# Fitting an antibody to the antitoxin PezA

The binder covers a patch of helices and connecting loops on PezA, an antitoxin from Bacillota. This surface mixes acidic, basic and nonpolar side chains.

The target sequence: MYKRIKELRKALHFTQQEFADRIGIKRNTIANYETGRNEPIDAVISLICKEFNVNERWLRTGEGEMFLQMTRDEEIAAFIGGALAKETDSFKKRFISMLARLKESDWEVLERMVAGIKKD

The starting antibody Fv: VH: EVQLVESGGGLVQPGGSLRLSCAASGFIFSHYSTHWVRQAPGKGLEWVASISNDDGGTSYADSVKGRFTISADTSKNTAYLQMNSLRAEDTAVYYCARRSKYGLLYWGQGTLVTVSS VL: DIQMTQSPSSLSASVGDRVTITCRASQSIYKYLAWYQQKPGKAPKLLIYSASNLQSGVPSRFSGSRSGTDFTLTISSLQPEDFATYYCQQYLRLPYTFGQGTKVEIK

Modelled complex:
């Protein structure tokens, strides 16, 4: 991973200081990530991927392309558009339609229900 | 305060050469990149080249590749743009700029390069 | 390379008018769009970064918005000092690219 962090920064043509500034951490912290002295925690990896539109699988493992073709919002929009464009009445289409009809009070109930779900 | 001062502009014939300088102060020069942006008279802005002042990594616009060379001297806090094989379409005001997390926040005053017979 | 298409190329307006300038990216640039103001003989001045955030010292009549790859600069009530040329710029990746500019003139 540390070599790919440096590879990413070089591909973006950032100095260590400029890269650190963009993600809100210290220059020395980036320097330590790039040498392998320190390993970034998951939160930092997610921040790098969000700020630079990076494929997280590529950053972690080297698999796939360095950059995503779409942002997260664009991925959501493409998913919704693809589901709605289907000729059949799929479960995905029905589920999206249901979400679109929810009142704010329904969203509050759904949020409480989802917050009760534990990740195994 | 961050300051950038360009110099070296002037009149040059087509095919000629000119070297621009960008003297920097108010920040740790080797920690940032230097960017050149040009503007032809009455026209818009065009990014030209950049250098990472720390390791010398460079990037160039296609319009200047092979003709322009960007460099930096960290001992003098100065970046340079060597312009060779100049053409009439290279006539412009040349700005140097320093990148921030918000894009190009700090700009110099510009230096005029005129390429004419 | 990422192309930035800016419109209109010029407009005439009166003090107090609401002015809207648009910029479209040829591919996703996420939020990494800046707006600059430039007056004759001066370097560009950063107004808006990250599509919608005002740079320090910029009046609140300036605002920016994003819809996908479409970006908008709005001046809610034009002032005499706002007659200038405006540029959008993507700063996601090099080469940085600018829109062709919008000249805002007195009607």
């Amino acid at each position: 991973m540390y070599k790919r962090i440096k590879e990413l920064r070089k591909a973006l043509h950032f100095t260590q200081q400029e890269f650190a500034d963009r993600i809100g951490i210290k220059r020395n912290t980036i320097a330590n990530y790039e040498t392998g002295r320190n390993e970034p925690i998951d939160a930092v990896i997610s921040l790098i991927c969000k700020e630079f539109n990076v494929n997280e699988r590529w950053l972690r493992t080297g698999e796939g392309e360095m950059f995503l073709q779409m942002t997260r919002d664009e991925e959501i929009a493409a998913f919704i558009g693809g589901a709605l464009a289907k000729e059949t009445d799929s479960f995905k289409k029905r589920f999206i339609s249901m979400l679109a009809r929810l009142k704010e009070s329904d969203w509050e109930v759904l949020e409480r229900m989802v917050a009760g779900i534990k990740k195994d | 305060e961050v300051q950038l001062v360009e110099s070296g502009g002037g009149l040059v014939q087509p095919g000629g050469s000119l070297r621009l300088s960008c003297a920097a102060s108010g920040f740790i020069f080797s920690h940032y990149s230097t960017h050149w942006v040009r503007q032809a008279p009455g026209k818009g802005l065009e990014w030209v080249a950049s250098i990472s002042n720390d390791d010398g990594g460079t990037s160039y616009a296609d319009s200047v590749k092979g003709r322009f060379t960007i460099s930096a001297d960290t001992s003098k806090n100065t970046a340079y743009l060597q312009m060779n094989s100049l053409r009439a379409e290279d006539t412009a005001v040349y700005y140097c700029a320093r990148r921030s997390k918000y894009g190009l926040l700090y700009w110099g005053q510009g230096t005029l390069v005129t390429v004419s017979s | 390379d990422i192309q930035m298409t800016q419109s209109p190329s010029s407009l005439s307006a009166s003090v107090g008018d609401r002015v809207t300038i648009t910029c479209r990216a040829s591919q996703s640039i996420y939020k990494y769009l800046a707006w600059y103001q430039q007056k004759p003989g001066k370097a560009p001045k950063l107004l808006i970064y990250s599509a919608s955030n005002l740079q320090s010292g910029v009046p609140s009549r300036f605002s920016g918005s994003r819809s996908g790859t479409d970006f908008t600069l709005t001046i809610s009530s034009l002032q005499p000092e706002d007659f200038a040329t405006y540029y959008c710029q993507q700063y996601l990746r090099l080469p940085y690219t600018f829109g062709q500019g919008t000249k805002v003139e007195i009607k």

Binder residues are marked HC (heavy chain) or LC (light chain), and all others belong to the target. Numbering is sequential along each chain. Every structure and binding outcome here is computed, not measured. Each mutant is compared with the working design, the best one so far.

## 1. HC S33R, HC D54V and LC L94E

HC S33, in CDR-H1, hydrogen-bonds to E18 through backbone and side chain. HC D54 rests against T15, and LC L94 against H13. Do these mutations weaken the binder's hold?

Yes, the predicted hold is far weaker, and the starting design stays. The mutant has no reliable pose. Arginine could pair with E18 in principle but may be too bulky here, though any of the mutations could be responsible.

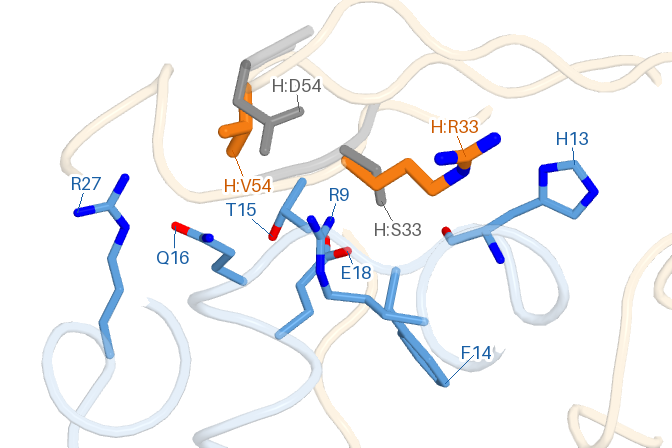
HC S33R and HC D54V laid onto the earlier pose near target H13, T15 and E18, with old side chains gray, new ones orange and target residues blue. The close-ups each come from a single predicted structure, whose polar contacts are dashed; the description keeps to bonds found in a majority of the models.

## 2. LC S28R and LC K31L

In CDR-L1, LC S28 grazes T71 and E74, while LC K31 forms a salt bridge with E51. What do these mutations do to affinity?

They reduce predicted affinity and are dropped. Neither new residue makes a lasting contact, and LC Y32 loses part of its grip on E51. Leucine cannot replace the charge pairing, which may explain the decline.

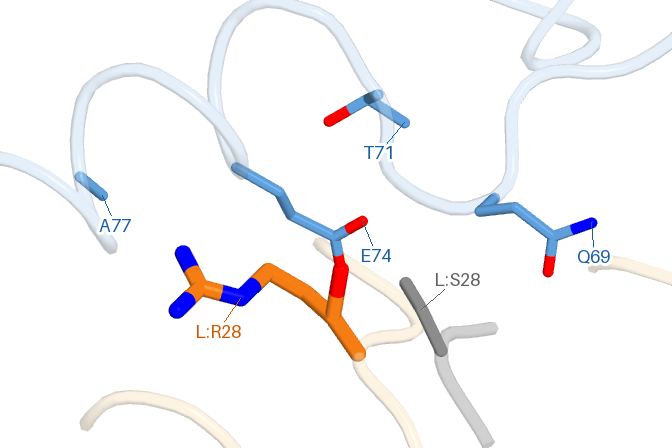
LC S28R beside target T71 and E74.

## 3. HC Y32S, HC S33G and LC S28K

HC Y32 lies against Q17 and E18, next to the hydrogen bonds of HC S33, and LC S28 is peripheral. Would these mutations hurt binding?

Yes, they are predicted to hurt badly and are discarded. No dependable pose emerges. Removing the ring and the serine hydroxyl plausibly leaves E18 poorly supported, and glycine may loosen the loop.

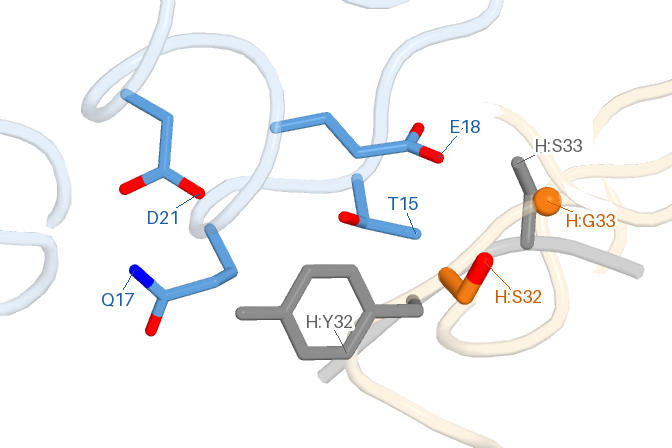
HC Y32S and HC S33G near target Q17 and E18.

## 4. HC Y102H and LC Y30F

HC Y102, in CDR-H3, has no stable contact, and LC Y30 only brushes K50 and T71. Should we keep these mutations, cut them or be indifferent?

Keep them: predicted binding improves, and this becomes the working design. HC H102 settles against R22 and LC F30 against N53 and L68, although LC Y32 gives up contacts with R22 and E51. Phenylalanine, lacking the hydroxyl, probably suits the nonpolar L68, but either mutation could supply the gain.

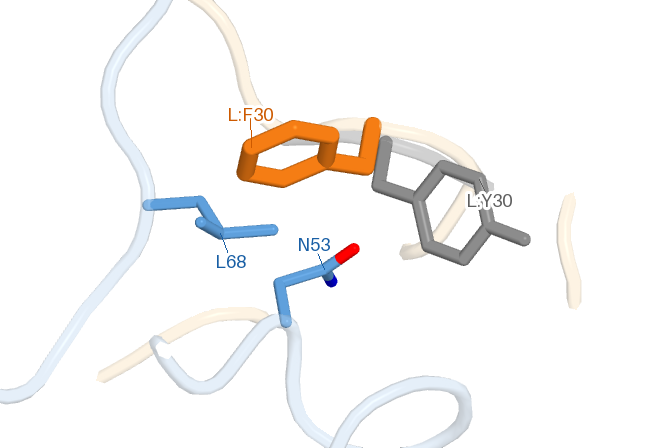
LC Y30F by target N53 and L68, with the old binder laid onto the new pose.

## 5. HC Y32F and HC S33P

HC Y32 still leans on Q17 and E18, and HC S33 hydrogen-bonds to E18. Does this pair of mutations loosen the hold?

Yes, the modelled hold falls sharply, so the working design stands. The pose becomes uncertain. Phenylalanine keeps the ring, so proline is the likelier culprit: it has neither a backbone NH nor a hydroxyl to offer E18.

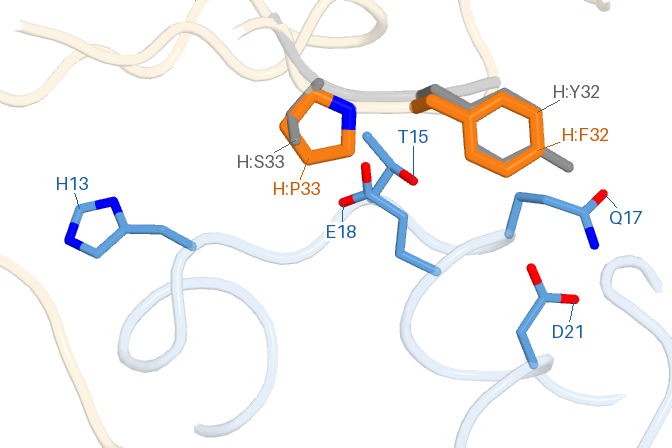
HC Y32F and HC S33P laid onto the earlier pose near target Q17 and E18.

## 6. HC S33D, LC F30V and LC L94Q

The original residues meet E18 (HC S33), N53 and L68 (LC F30), and H13 (LC L94). What happens to affinity?

Predicted affinity drops steeply, and the mutant is set aside. It has no trustworthy pose to inspect. Aspartate may repel E18 and valine may fall short of L68, but the effects cannot be separated.

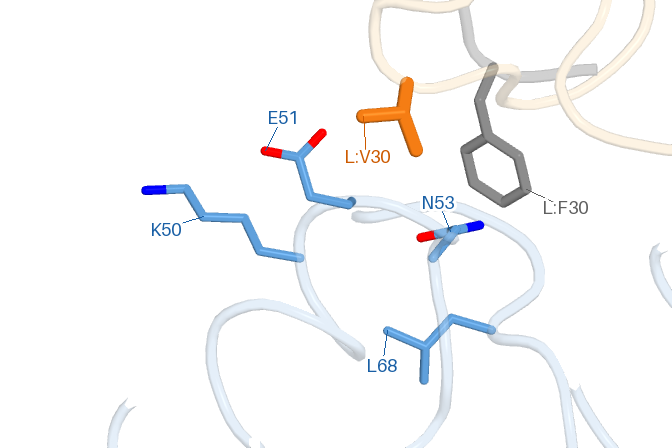
LC F30V near target N53 and L68.

## 7. HC S33H and LC F30Y

HC S33 bonds to E18, and LC F30 sits against N53 and L68. Would a histidine and the restored tyrosine hurt?

Yes, they are predicted to hurt, and neither is kept. HC H33 preserves the bonds to E18 and reaches F14 and the H13 backbone. However, HC R99 loses its bond to that backbone and its packing on E18, and comes near the like-charged R22. LC Y30 hydrogen-bonds to N53 but leaves L68. Crowding by histidine or the lost nonpolar contact could explain the cost.

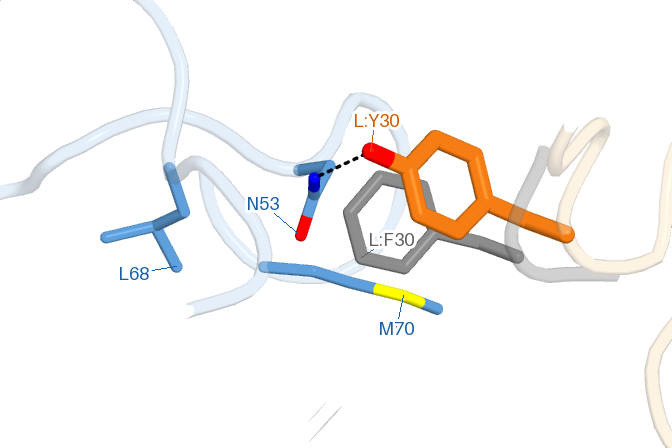
LC F30Y near target N53, L68 and M70.

## 8. HC S52L and LC Y32N

HC S52, in CDR-H2, skims H13, F14 and T15. LC Y32 hydrogen-bonds to the E51 backbone. What is the call: keep, cut or indifferent?

Keep, since computed binding improves and gives a new working design. HC L52 fits against H13, F14 and T15, while LC N32 hydrogen-bonds to R22 and N53. HC S50 and HC S59 also engage H13. Leucine probably fills space that serine left open, and the compact amide suits its polar neighbors. Neither is tested alone.

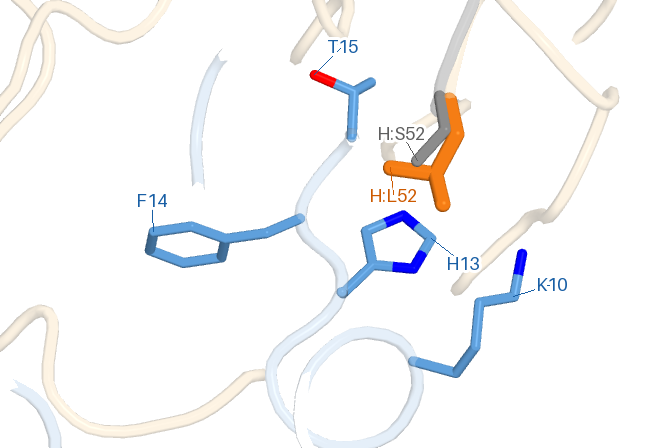
HC S52L by target H13, F14 and T15, with the old binder laid onto the new pose.

## 9. HC D54E, HC S59R and HC S100G

HC D54 touches T15, HC S59 touches H13, and HC S100 has no regular partner. Do these mutations reduce the hold?

No, the predicted hold becomes firmer, and all three enter the working design. HC R59 stays against H13 and hydrogen-bonds to the backbone of K10 and A11. HC E54 and HC G100 make no persistent contact. Elsewhere, HC K101 gains R22 and HC H31 loses a hydrogen bond to Q17. Arginine suits exposed carbonyls at a helix end, but its share of the gain is unknown.

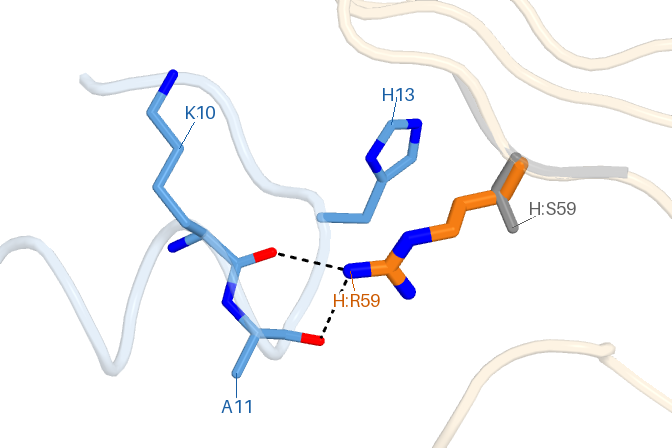
HC S59R with target K10, A11 and H13.

## 10. LC S28A and LC Y91S

LC S28 now touches M70 and hydrogen-bonds to E74, while LC Y91 scarcely reaches R22. How does affinity respond to these mutations?

Predicted affinity is about the same, so the working design remains. LC A28 keeps only M70, and LC S91 makes no firm contact. LC F30 slips off M70 and T71 as LC Q27 picks up M70. This edge of the interface seems able to trade contacts cheaply.

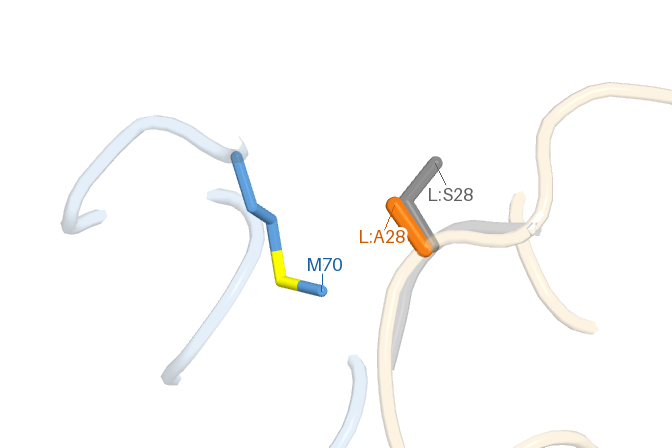
LC S28A beside target M70, with the old binder laid onto the new pose.

## 11. HC S33P and HC G57Q

HC S33 retains its bonds to E18, and HC G57 hardly meets H13. Would these mutations harm binding?

Yes, the predicted harm is large, and both are rejected. HC P33 touches E18 without hydrogen-bonding to it, and LC N32 and LC R66 lose their links to R22 and E74. HC Q57 bonds to H13 and HC E54 pairs with R9, yet these gains do not compensate. As in mutant 5, suspicion falls on proline.

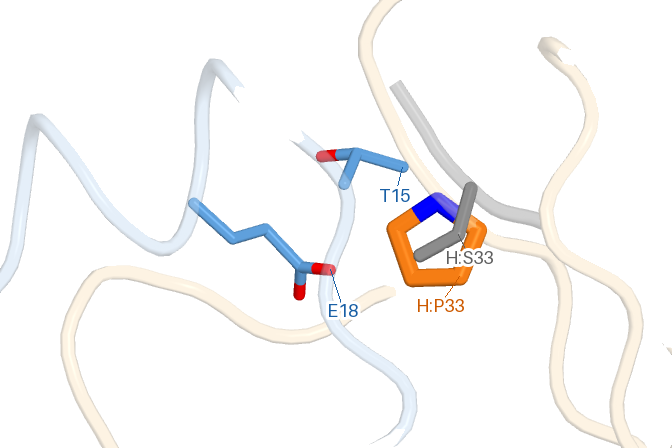
HC S33P near target T15 and E18.

## 12. HC Y32R and LC L94T

HC Y32 covers Q17 and E18, and LC L94 contacts H13. Are these mutations worth keeping, better cut, or immaterial?

They are immaterial: predicted binding is roughly flat, and the working design is unchanged. HC R32 trades the ring's packing for a salt bridge with D21, and LC T94 still contacts H13. A few CDR-L1 contacts fade. The new charge pair may offset the losses.

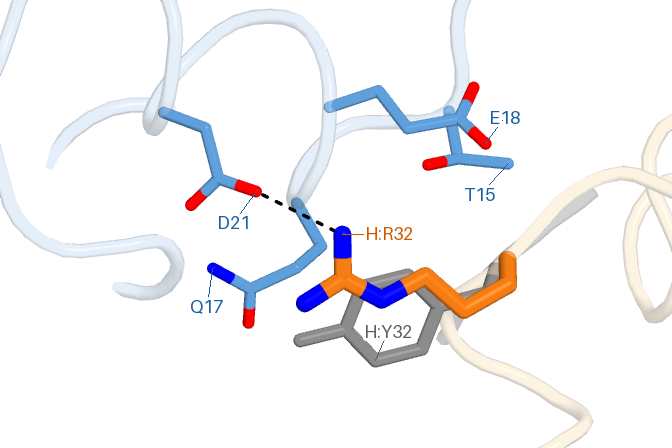
HC Y32R near target Q17, E18 and D21.

## 13. HC G57Q and HC R99V

HC G57 lies just off H13. HC R99, in CDR-H3, forms a salt bridge with E18, bonds to the H13 backbone and presses on F14. Do these mutations weaken the hold?

No, the predicted hold is largely unaffected, and the mutant is not adopted. HC V99 merely touches E18, while HC Q57 hydrogen-bonds to H13 and the K10 backbone. Either glutamine compensates, or the arginine matters less than its contacts suggest.

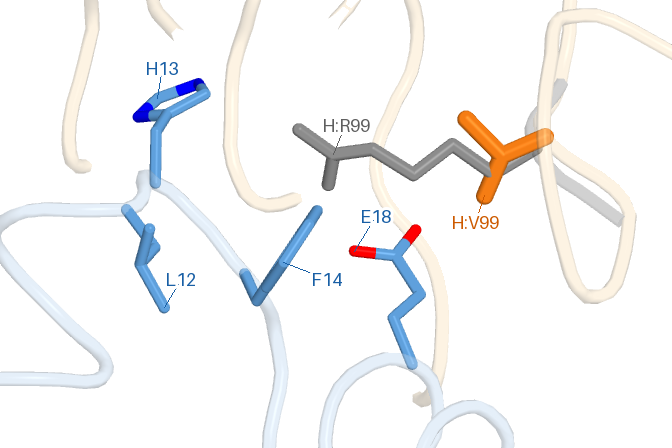
HC R99V near target H13, F14 and E18.

## 14. HC S50L and HC R59L

HC S50 hydrogen-bonds to H13. HC R59 lies against H13 and bonds to the K10 and A11 backbone. What do leucines here do to affinity?

They leave predicted affinity about where it was, and neither is carried forward. Both nestle against H13, while HC L52 loses touch with it. Nonpolar contact with the histidine ring apparently can stand in for the hydrogen bonds.

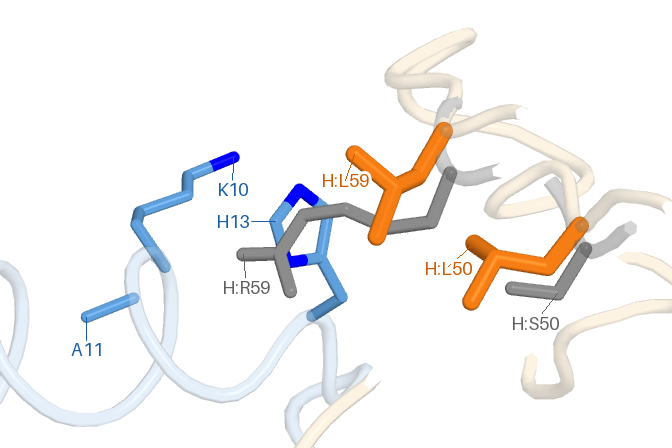
HC R59L and HC S50L with target K10, A11 and H13.

## 15. HC H31D and HC L52Y

HC H31 bonds to T15 through its backbone and rests on Q17 and R27. HC L52 covers H13, F14 and T15. Would these mutations hurt?

Yes, they are expected to hurt, and the working design stays. HC D31 gains a salt bridge with R27 and HC Y52 extends to K10, but LC S28 and LC R66 both lose E74. The local contacts do not explain the decline, though the larger ring may shift the binder.

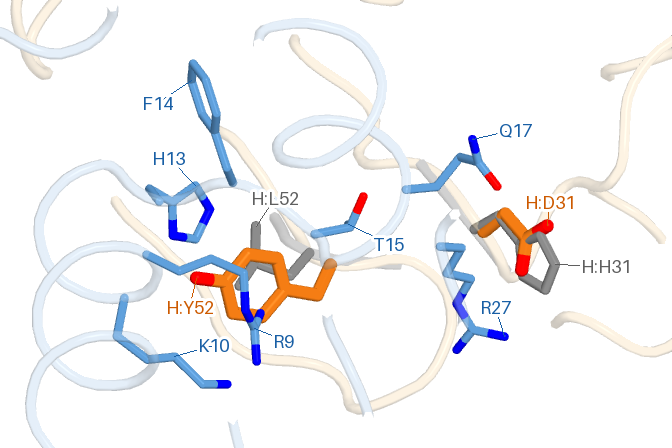
HC L52Y and HC H31D near target K10, H13, T15 and R27.

## The resulting design

Mutant 9 is the best overall, with a confidently modelled interface and far better predicted binding than the start. It carries HC S52L, HC D54E, HC S59R, HC S100G, HC Y102H, LC Y30F and LC Y32N.

Its sequence: VH: EVQLVESGGGLVQPGGSLRLSCAASGFIFSHYSTHWVRQAPGKGLEWVASILNEDGGTRYADSVKGRFTISADTSKNTAYLQMNSLRAEDTAVYYCARRGKHGLLYWGQGTLVTVSS VL: DIQMTQSPSSLSASVGDRVTITCRASQSIFKNLAWYQQKPGKAPKLLIYSASNLQSGVPSRFSGSRSGTDFTLTISSLQPEDFATYYCQQYLRLPYTFGQGTKVEIK

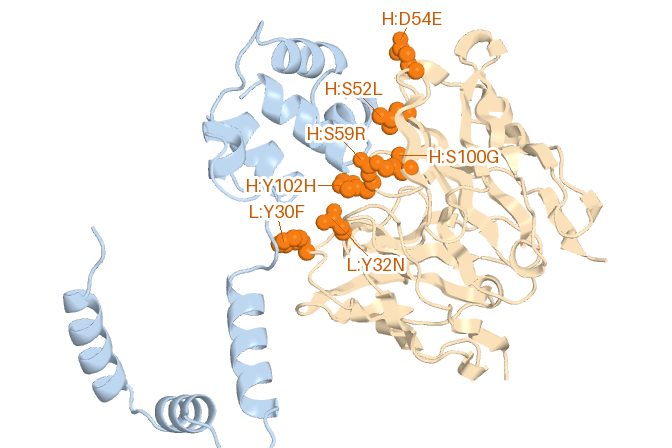
The final complex, with the target pale blue, the binder pale orange and side chains that differ from the start as orange spheres.

## What PezA wants from a binder

The predictions favor a small hydrogen-bond donor at HC 33, facing E18. Every mutant that replaces this serine fares worse, although each carries other mutations too. Around H13, F14 and T15, they favor leucine at HC 52, with either hydrogen bonding or nonpolar packing from HC 50 and HC 59.

Across the site, the favored combination is histidine at HC 102 for R22 and E51, asparagine at LC 32 for R22 and N53, and phenylalanine at LC 30 for N53, L68, M70 and T71. HC 32, HC 99, LC 28, LC 91 and LC 94 each tolerate a substitution in at least one combination.

The predictions argue against proline, glycine, charge or bulk at HC 33, and more tentatively against giving up LC K31 or LC F30, or pairing HC D31 with HC Y52. An added salt bridge does not by itself ensure better predicted binding.